Researcher: What surface of the target does the binder cover?

Modeller: This antibody Fv lies across strands, a helix and neighbouring loops on the Gnk2-homologous domain of Arabidopsis thaliana probable cysteine-rich repeat secretory protein 6. All structures and binding changes here are computed predictions, not observations.

Researcher: The target sequence is: QPSQNLTDCNQFPDTYQSNRNTVLSTLRNHSSLGSYYFNATAGLSPNTVYGMFLCIGNISKTSCSNCVHSATLEMDKSCESHDTSFMFSDECMVRYSDNSF

The starting design is: VH: EVQLVQSGAEVKKPGASVKVSCKASGYTLTIQFFHWVRQAPGQGLEWIGGIQMVFRITKYRQKFQGRVTMTADTSTSTVYMELSSLRSEDTAVYYCARLRSRPTPNRFVYAIDVWGQGTLVTVSS VL: DVQVTQSPSSLSASVGDRVTITCRSSQSLLYSSGYDRLSWYLHKPGKAPQLLIYEATKRFSGVPDRFSGSGSGTDFTLTISSLQPEDFATYYCMQLYGFPVTFGQGTKVEIK

Modelled complex:
């Protein structure tokens, strides 16, 4: 599922957007520490955001980190669905949602 | 080298269901997303939906919601599309296709670059 | 939903002609990194669609350099600089900006 884009984000509460950006930053940081998988949570109900990343196991730690960095930075600027967003590449997947997975 | 091989042509009566398979071979990145696109006679290309193989996350075009189901079998690298309650206007060639998504420092580069050979589904009385 | 609309719906041309096909999107396809998520496909009866151009301007591997893409935002153009016999086909633009994925209606390029 392709990610989305430069549209106006006014539909989301500022709190949810802030929590989403916190989750994405946390995922980015952990990929830089060499993790191939991580999940993170930010914020309180009803504005809780859950996120995760996964890298395929046969790439270098550097490739995994680069992939997650690219995905999360692009997602930082996106107003994709306030309940769920996914980005997939050949090397990694990044997801956030208002529901735990 | 990735190839997508689809199941063979089908002839169905109105009201039936059809299930088309699409097997990926070659280098396997199990987290890839697969699209289904059809072309009815004399018509353009129409996106039906897609599925991410590992997490089985699906997206369907609204007009097919309730009639289409997409599934995946990671052990055989195969994705499936089932369309129910068939009508004559569902007569089409059905294609599966792979989204290639290459990471770079600042974006994913998206291309739907590998397509299956197509599966003709004919719905007639 | 993001709609993409092609013009013309068909055209007649001779080998050697320059052909231009346009695609207009109902909203910008420009991504935050400065790239457009618009692709162009060639489709012949009985064959799978073939990718020509991705990110609006980038030629896919193996595609002859007579094919070029231009434009950004909402307005895009596919140009075939000198039409060859194998180029008579239907051409589609497609947006990968977001779901649902949508194709233009197609432009059939026919021999004059």
């Amino acid at each position: 599922q392709p990610s989305q884009n430069l549209t106006d984000c006014n539909q989301f509460p500022d709190t949810y957007q802030s929590n989403r950006n916190t989750v994405l930053s946390t995922l980015r940081n952990h990929s830089s520490l060499g993790s191939y998988y991580f999940n993170a949570t930010a914020g309180l109900s009803p504005n809780t955001v859950y996120g995760m990343f996964l890298c395929i196991g046969n790439i270098s730690k550097t490739s995994c980190s680069n992939c997650v960095h690219s995905a999360t930075l692009e997602m930082d600027k996106s107003c994709e669905s306030h309940d769920t967003s996914f980005m997939f590449s050949d090397e990694c997947m990044v997801r956030y949602s208002d529901n735990s997975f | 080298e990735v190839q997508l091989v689809q199941s063979g042509a089908e002839v169905k009566k109105p009201g039936a269901s059809v299930k088309v398979s699409c097997k990926a071979s070659g280098y396997t990145l199990t987290i890839q997303f697969f699209h289904w696109v059809r072309q009815a006679p004399g018509q353009g290309l129409e996106w039906i939906g897609g599925i991410q193989m590992v997490f089985r996350i699906t997206k369907y075009r609204q007009k097919f919601q309730g009639r289409v189901t997409m599934t995946a079998d990671t052990s055989t690298s195969t994705v499936y599309m089932e369309l129910s309650s068939l009508r004559s206007e569902d007569t089409a060639v059905y294609y599966c296709a792979r989204l290639r998504s290459r990471p770079t420092p600042n974006r994913f580069v998206y291309a739907i670059d590998v397509w299956g050979q197509g599966t003709l589904v004919t719905v007639s009385s | 939903d993001v709609q993409v609309t092609q013009s013309p719906s068909s055209l007649s041309a001779s080998v050697g002609d320059r052909v231009t096909i346009t695609c207009r999107s109902s909203q910008s396809l420009l991504y935050s990194s400065g790239y457009d998520r618009l692709s162009w496909y060639l489709h012949k009866p009985g064959k799978a669609p073939q990718l020509l151009i991705y990110e609006a301007t980038k030629r896919f591997s193996g595609v002859p350099d007579r094919f070029s893409g231009s434009g950004s935002g909402t307005d895009f153009t596919l140009t075939i600089s000198s039409l060859q016999p194998e180029d008579f086909a239907t051409y589609y633009c497609m947006q990968l900006y977001g779901f649902p994925v949508t194709f233009g209606q197609g432009t059939k390029v026919e021999i004059k």

Modeller: H: and L: mark the binder's heavy and light chains, and target residues have no prefix. Numbering is sequential along each chain. Swaps carry forward only when I say so.

Researcher: Is a variant with H:T104->V, H:R107->Y and L:Y97->H going to bind worse than the start?

Modeller: No, about equally, by prediction. In CDR-H3, valine keeps the backbone hydrogen bond to S70, while H:Y107 loses the one arginine made. In CDR-L3, histidine settles against L6, which tyrosine only grazed.

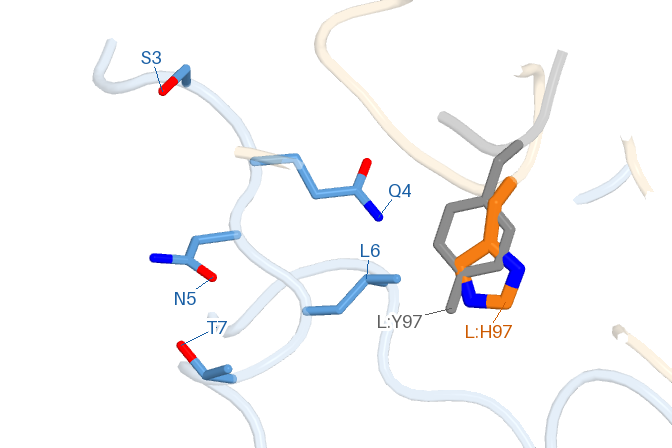
L:Y97->H near N5, L6 and T7, with the old side chain gray, the new orange and target residues blue. Throughout, dashed lines are the polar contacts of just the one model drawn; the description keeps to bonds found in a majority of the models.

Researcher: Is the binder improved by H:F55->I and L:Y31->S?

Modeller: It appears not; predicted binding worsens. The CDR-H2 phenylalanine spans M52, L54 and M93, whereas isoleucine reaches only M93. In CDR-L1, serine gives up most of tyrosine's contact with E74. Either loss of aromatic surface could be responsible.

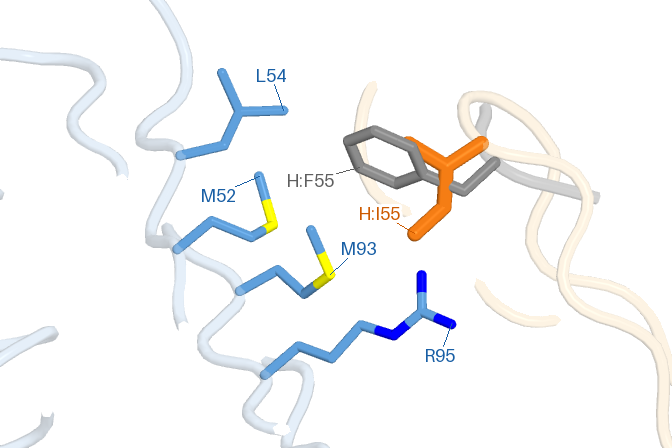
H:F55->I beside M52, L54 and M93.

Researcher: Would H:L29->R with H:P103->Y be preferred over the running best?

Modeller: No, neither design is predicted to bind better. The CDR-H1 arginine gains a salt bridge with D90 but drops leucine's I56 contact, and H:R100 loses its own D90 bridge, perhaps an even trade. The CDR-H3 tyrosine keeps C67 and exchanges S89 and E91 for N66 and S70.

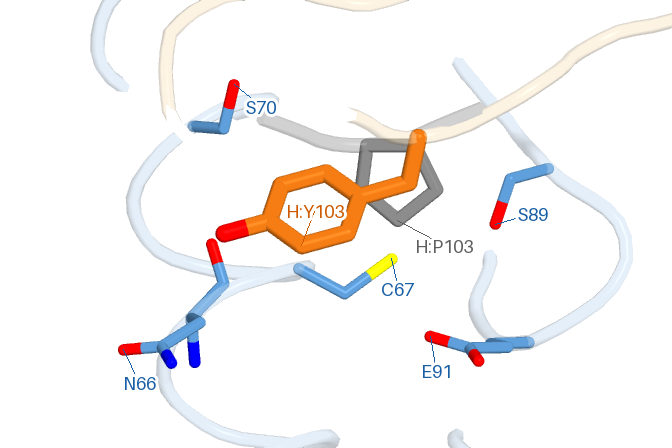
H:P103->Y among N66, C67 and S70.

Researcher: Predict the consequence of H:I31->N and L:Y97->R.

Modeller: Probably no change in computed engagement. In CDR-H1, asparagine keeps I56, leaves E91 and C92, and hydrogen-bonds to the D90 backbone. Arginine forms salt bridges with D8 and E80. These polar gains may only repay the cost of shedding water.

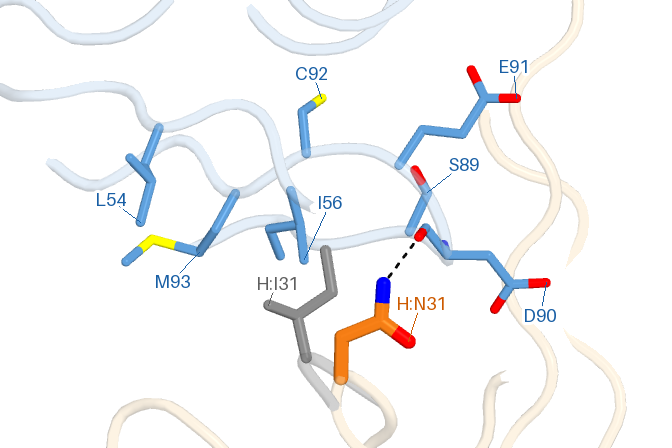
H:I31->N near I56, D90 and C92.

Researcher: With H:R100->K and H:T104->S, should we expect improvement?

Modeller: No, expect no meaningful change. In CDR-H3, lysine loses arginine's salt bridge with D90, while serine preserves the backbone bond to S70. The binder shifts, and new light-chain contacts with Q4 and L6 may compensate.

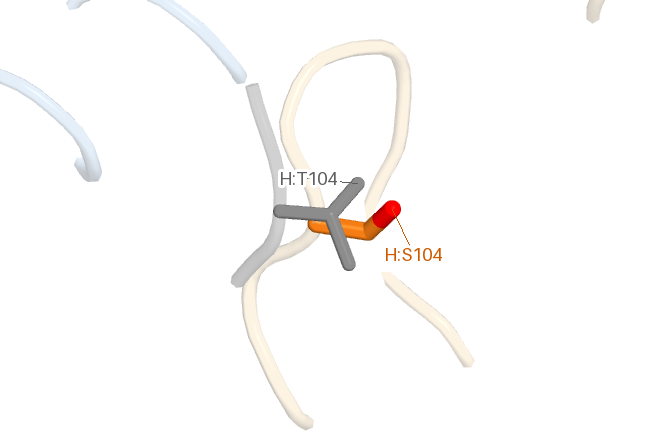
H:T104->S, with no target residue close enough to draw.

Researcher: Do H:T104->H and L:F99->W tend to improve or spoil binding?

Modeller: Neither, the predictions suggest. Histidine also keeps the S70 bond, which needs only backbone. The CDR-L3 tryptophan reaches Q1 and hydrogen-bonds to S3, where phenylalanine had no lasting contact, but the salt bridge from L:R37 to E74 disappears.

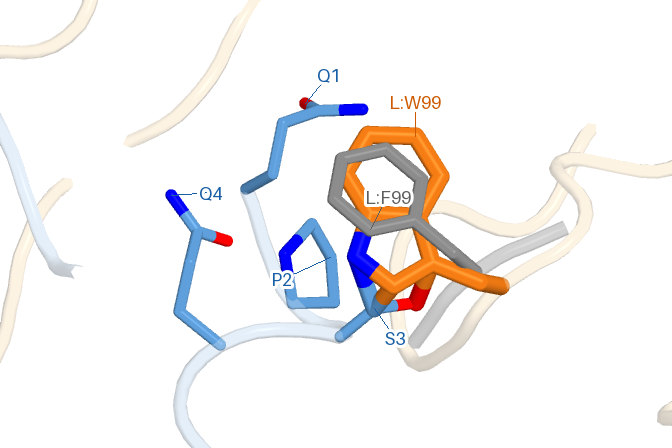
L:F99->W beside Q1, P2 and S3.

Researcher: Will H:Y110->S with L:Y97->E bind worse?

Modeller: No, about equally in the model. In CDR-H3, serine gives up only glancing contact with M87 and F88. Glutamate adds backbone bonds to Q4 and N5, so extra contact at the target's N-terminal end again brings no net gain.

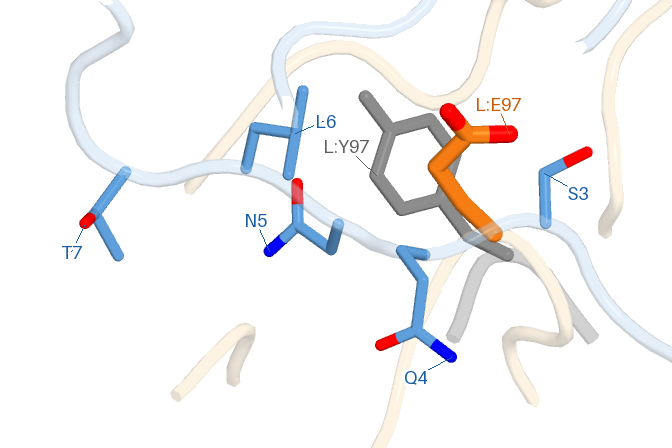
L:Y97->E near Q4, N5 and L6.

Researcher: Is the binder improved by H:F33->T, H:S101->Y and L:G98->T?

Modeller: It appears not; predicted binding is far worse, and the binder cannot be placed reliably. Beforehand, H:F33 in CDR-H1 touched F88, H:S101 in CDR-H3 hydrogen-bonded to F88 and D90, and L:G98 in CDR-L3 had no stable contact. Tyrosine may overfill serine's space, but this round cannot separate the swaps.

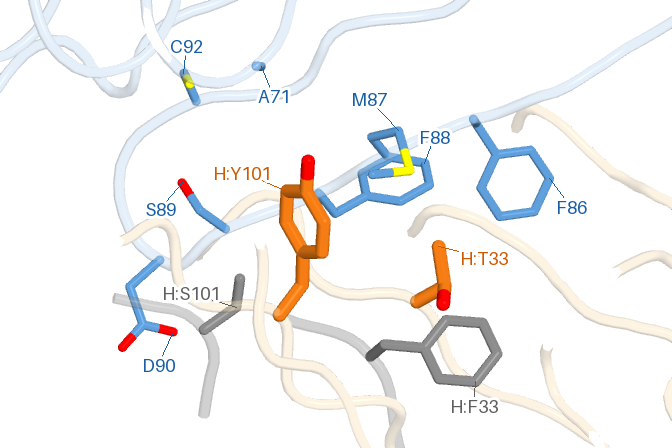
H:S101->Y and H:F33->T around F88, S89 and D90.

Researcher: Would H:P105->Q with L:Y97->R be preferred over the running best?

Modeller: No, their predicted binding is similar. Glutamine turns proline's faint CDR-H3 contact with S70 into a backbone bond, while H:R107 loses its own. Arginine this time leans on L6 and bonds to its backbone.

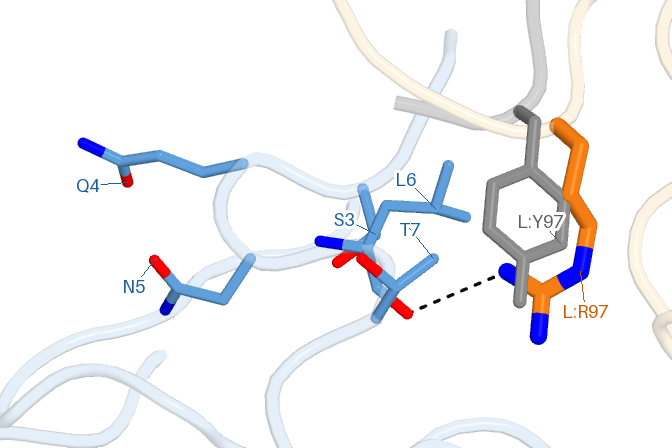
L:Y97->R near N5, L6 and T7.

Researcher: Predict the consequence of H:N106->G, L:L96->E and L:F99->Q.

Modeller: Probably stronger engagement, by prediction, so this becomes the running best. In CDR-H3, asparagine only brushed S70 and E74; glycine takes over the S70 backbone bond from H:R107. Its flexibility may help the loop fit the helix. Neither CDR-L3 position holds the target before or after, though either could act indirectly.

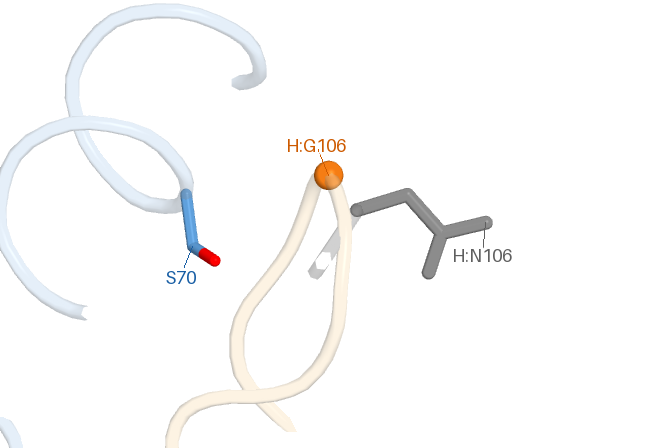
H:N106->G beside S70.

Researcher: If we add H:I31->L and H:R100->K, should we expect improvement?

Modeller: Yes, a slight improvement is expected, and both carry forward. Leucine retains I56 and C92 but releases D90 and E91. Lysine now preserves the D90 salt bridge. These contacts do not explain the gain.

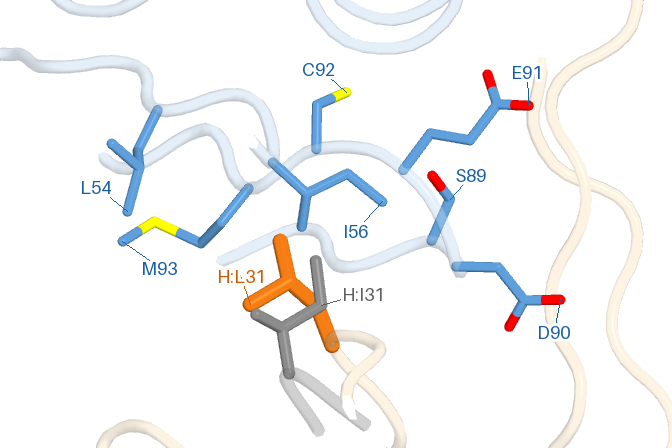
H:I31->L near I56, E91 and C92.

Researcher: Do H:T30->Y and H:Q32->N tend to help or hurt?

Modeller: They seem to do neither to predicted binding. Both CDR-H1 positions had little or no hold on the target. Tyrosine now rests against D90 and asparagine hydrogen-bonds to it, perhaps adding little to an already engaged residue.

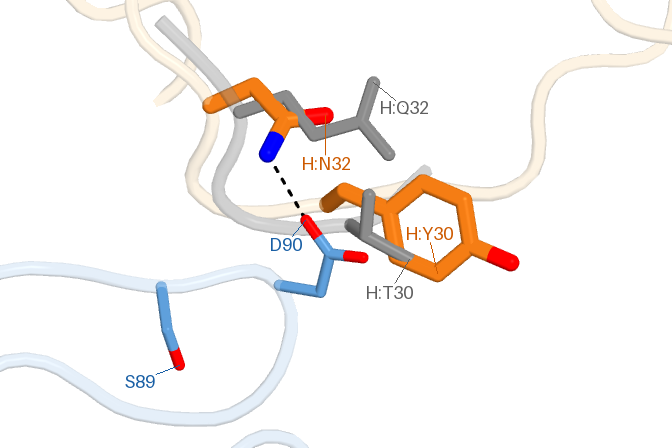
H:Q32->N and H:T30->Y near S89 and D90.

Researcher: Will H:L29->S with H:P103->L bind worse?

Modeller: No, about equally, as modelled. Serine meets D90 from a position that had lost contact, while leucine keeps C67 but not E91. The binder shifts, gaining contacts with F86 and M93 as H:L31 leaves I56.

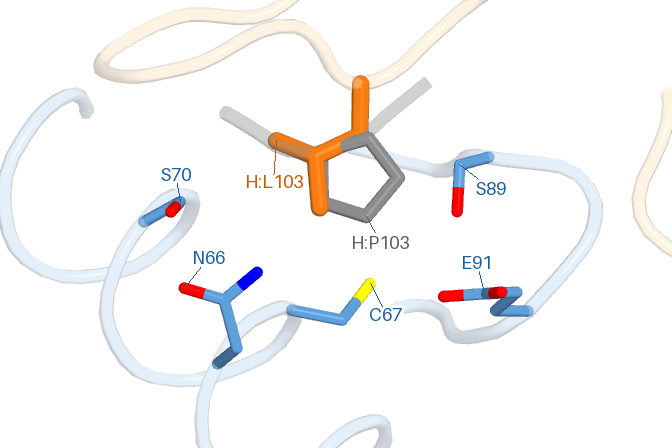
H:P103->L near C67, S89 and E91.

Researcher: Is the binder improved by H:Q32->H and L:R37->N?

Modeller: It appears not; computed binding worsens. Histidine sits more fully against D90 than glutamine did, but the neutral CDR-L1 asparagine loses the E74 salt bridge. That is a plausible cause, though the bridge vanished in an earlier round without a net penalty.

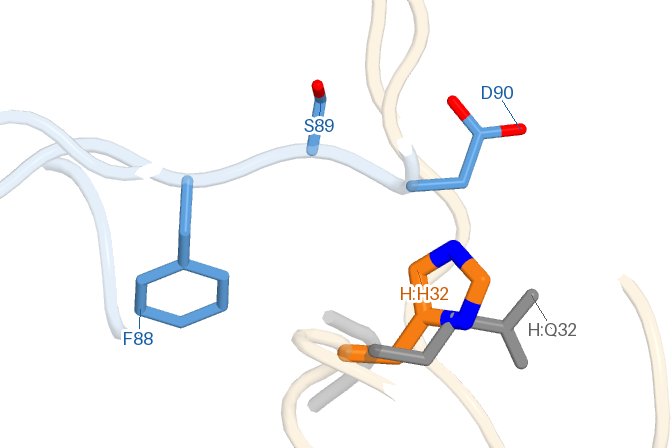
H:Q32->H beside F88, S89 and D90.

Researcher: Would H:K59->L with H:T104->S be preferred?

Modeller: No, the running best is predicted to bind better. Leucine, just along the chain from H:I57 of CDR-H2, contacts Q1, Q4 and F86, where lysine only skimmed F86. Serine keeps the S70 bond and was tolerated earlier, so suspicion falls on leucine, but the contacts leave the decline unexplained.

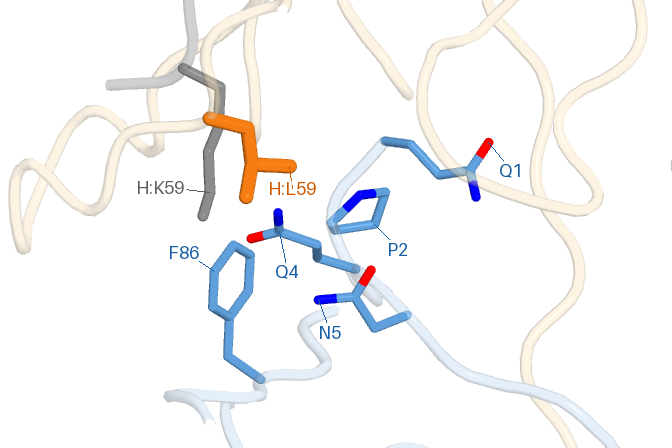
H:K59->L near Q1, Q4 and F86.

Researcher: Predict the consequence of H:F33->L and H:S101->H.

Modeller: Far weaker engagement is predicted, with no dependable bound arrangement. H:F33 has no lasting contact in the running best, whereas H:S101 nestles against F88, S89 and D90. Crowding there again seems likely, although both collapses also involve replacing H:F33.

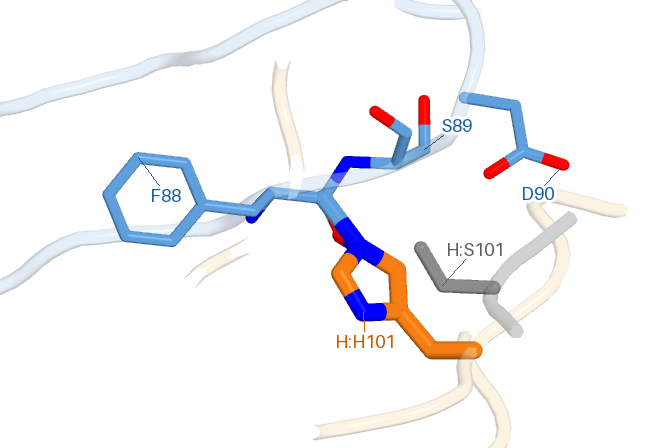
H:S101->H beside F88, S89 and D90.

Researcher: With H:S101->G and L:G98->S, should we expect improvement?

Modeller: Yes, expect a slight one, and both swaps are kept. Glycine surrenders serine's hydrogen bonds to F88 and D90, yet H:Q32 gains F88 and S89, and H:F33 gains F86. Removing the side chain may let neighbours close in. L:S98, like the glycine it replaces, makes no consistent contact.

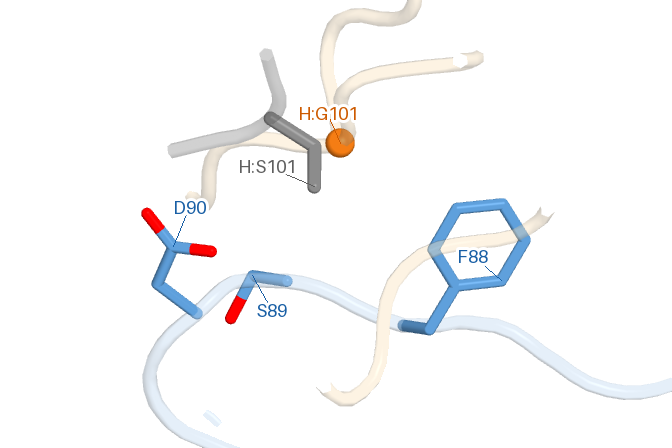
H:S101->G beside F88, S89 and D90.

Researcher: Which design is best overall?

Modeller: The one carrying H:I31->L, H:R100->K, H:S101->G, H:N106->G, L:L96->E, L:G98->S and L:F99->Q. It is predicted to bind far better than the start, with moderate confidence in its interface.

Its sequence is: VH: EVQLVQSGAEVKKPGASVKVSCKASGYTLTLQFFHWVRQAPGQGLEWIGGIQMVFRITKYRQKFQGRVTMTADTSTSTVYMELSSLRSEDTAVYYCARLKGRPTPGRFVYAIDVWGQGTLVTVSS VL: DVQVTQSPSSLSASVGDRVTITCRSSQSLLYSSGYDRLSWYLHKPGKAPQLLIYEATKRFSGVPDRFSGSGSGTDFTLTISSLQPEDFATYYCMQEYSQPVTFGQGTKVEIK

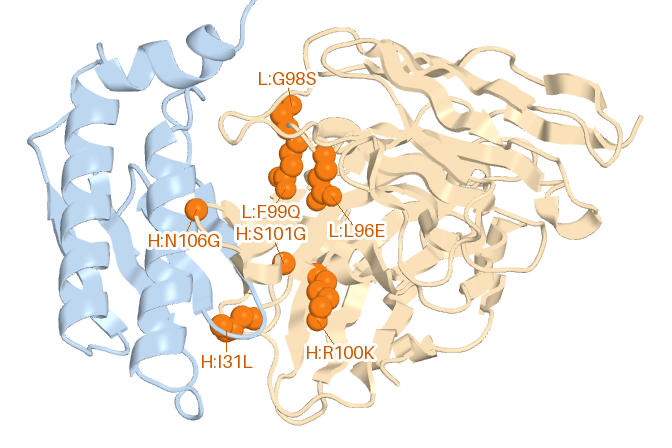
The final complex, with the target pale blue, the binder pale orange and changed side chains as orange spheres.

Researcher: What does this target want from a binder?

Modeller: The predictions favor hydrophobic cover over the strands: aromatic H:F55 on M52, L54 and M93, with H:F33, H:I57 and H:Y110 around F86, M87 and F88. H:L31 covers I56 and C92, and H:F108 spans strand and helix. They also favor positive charge at L:R37 opposite E74, and keeping L:Y31. S70 is held largely through CDR-H3 backbone, which tolerates several side chains in place of H:T104. Small, flexible residues appear to suit H:G101 and H:G106, though neither swap appears alone.

The predictions argue against combining bulk at H:G101 with loss of H:F33, against shrinking H:F55 and L:Y31 together, and, tentatively, against leucine in place of H:K59. Extra contacts with D90 or the target's N-terminal end bring no reliable predicted benefit.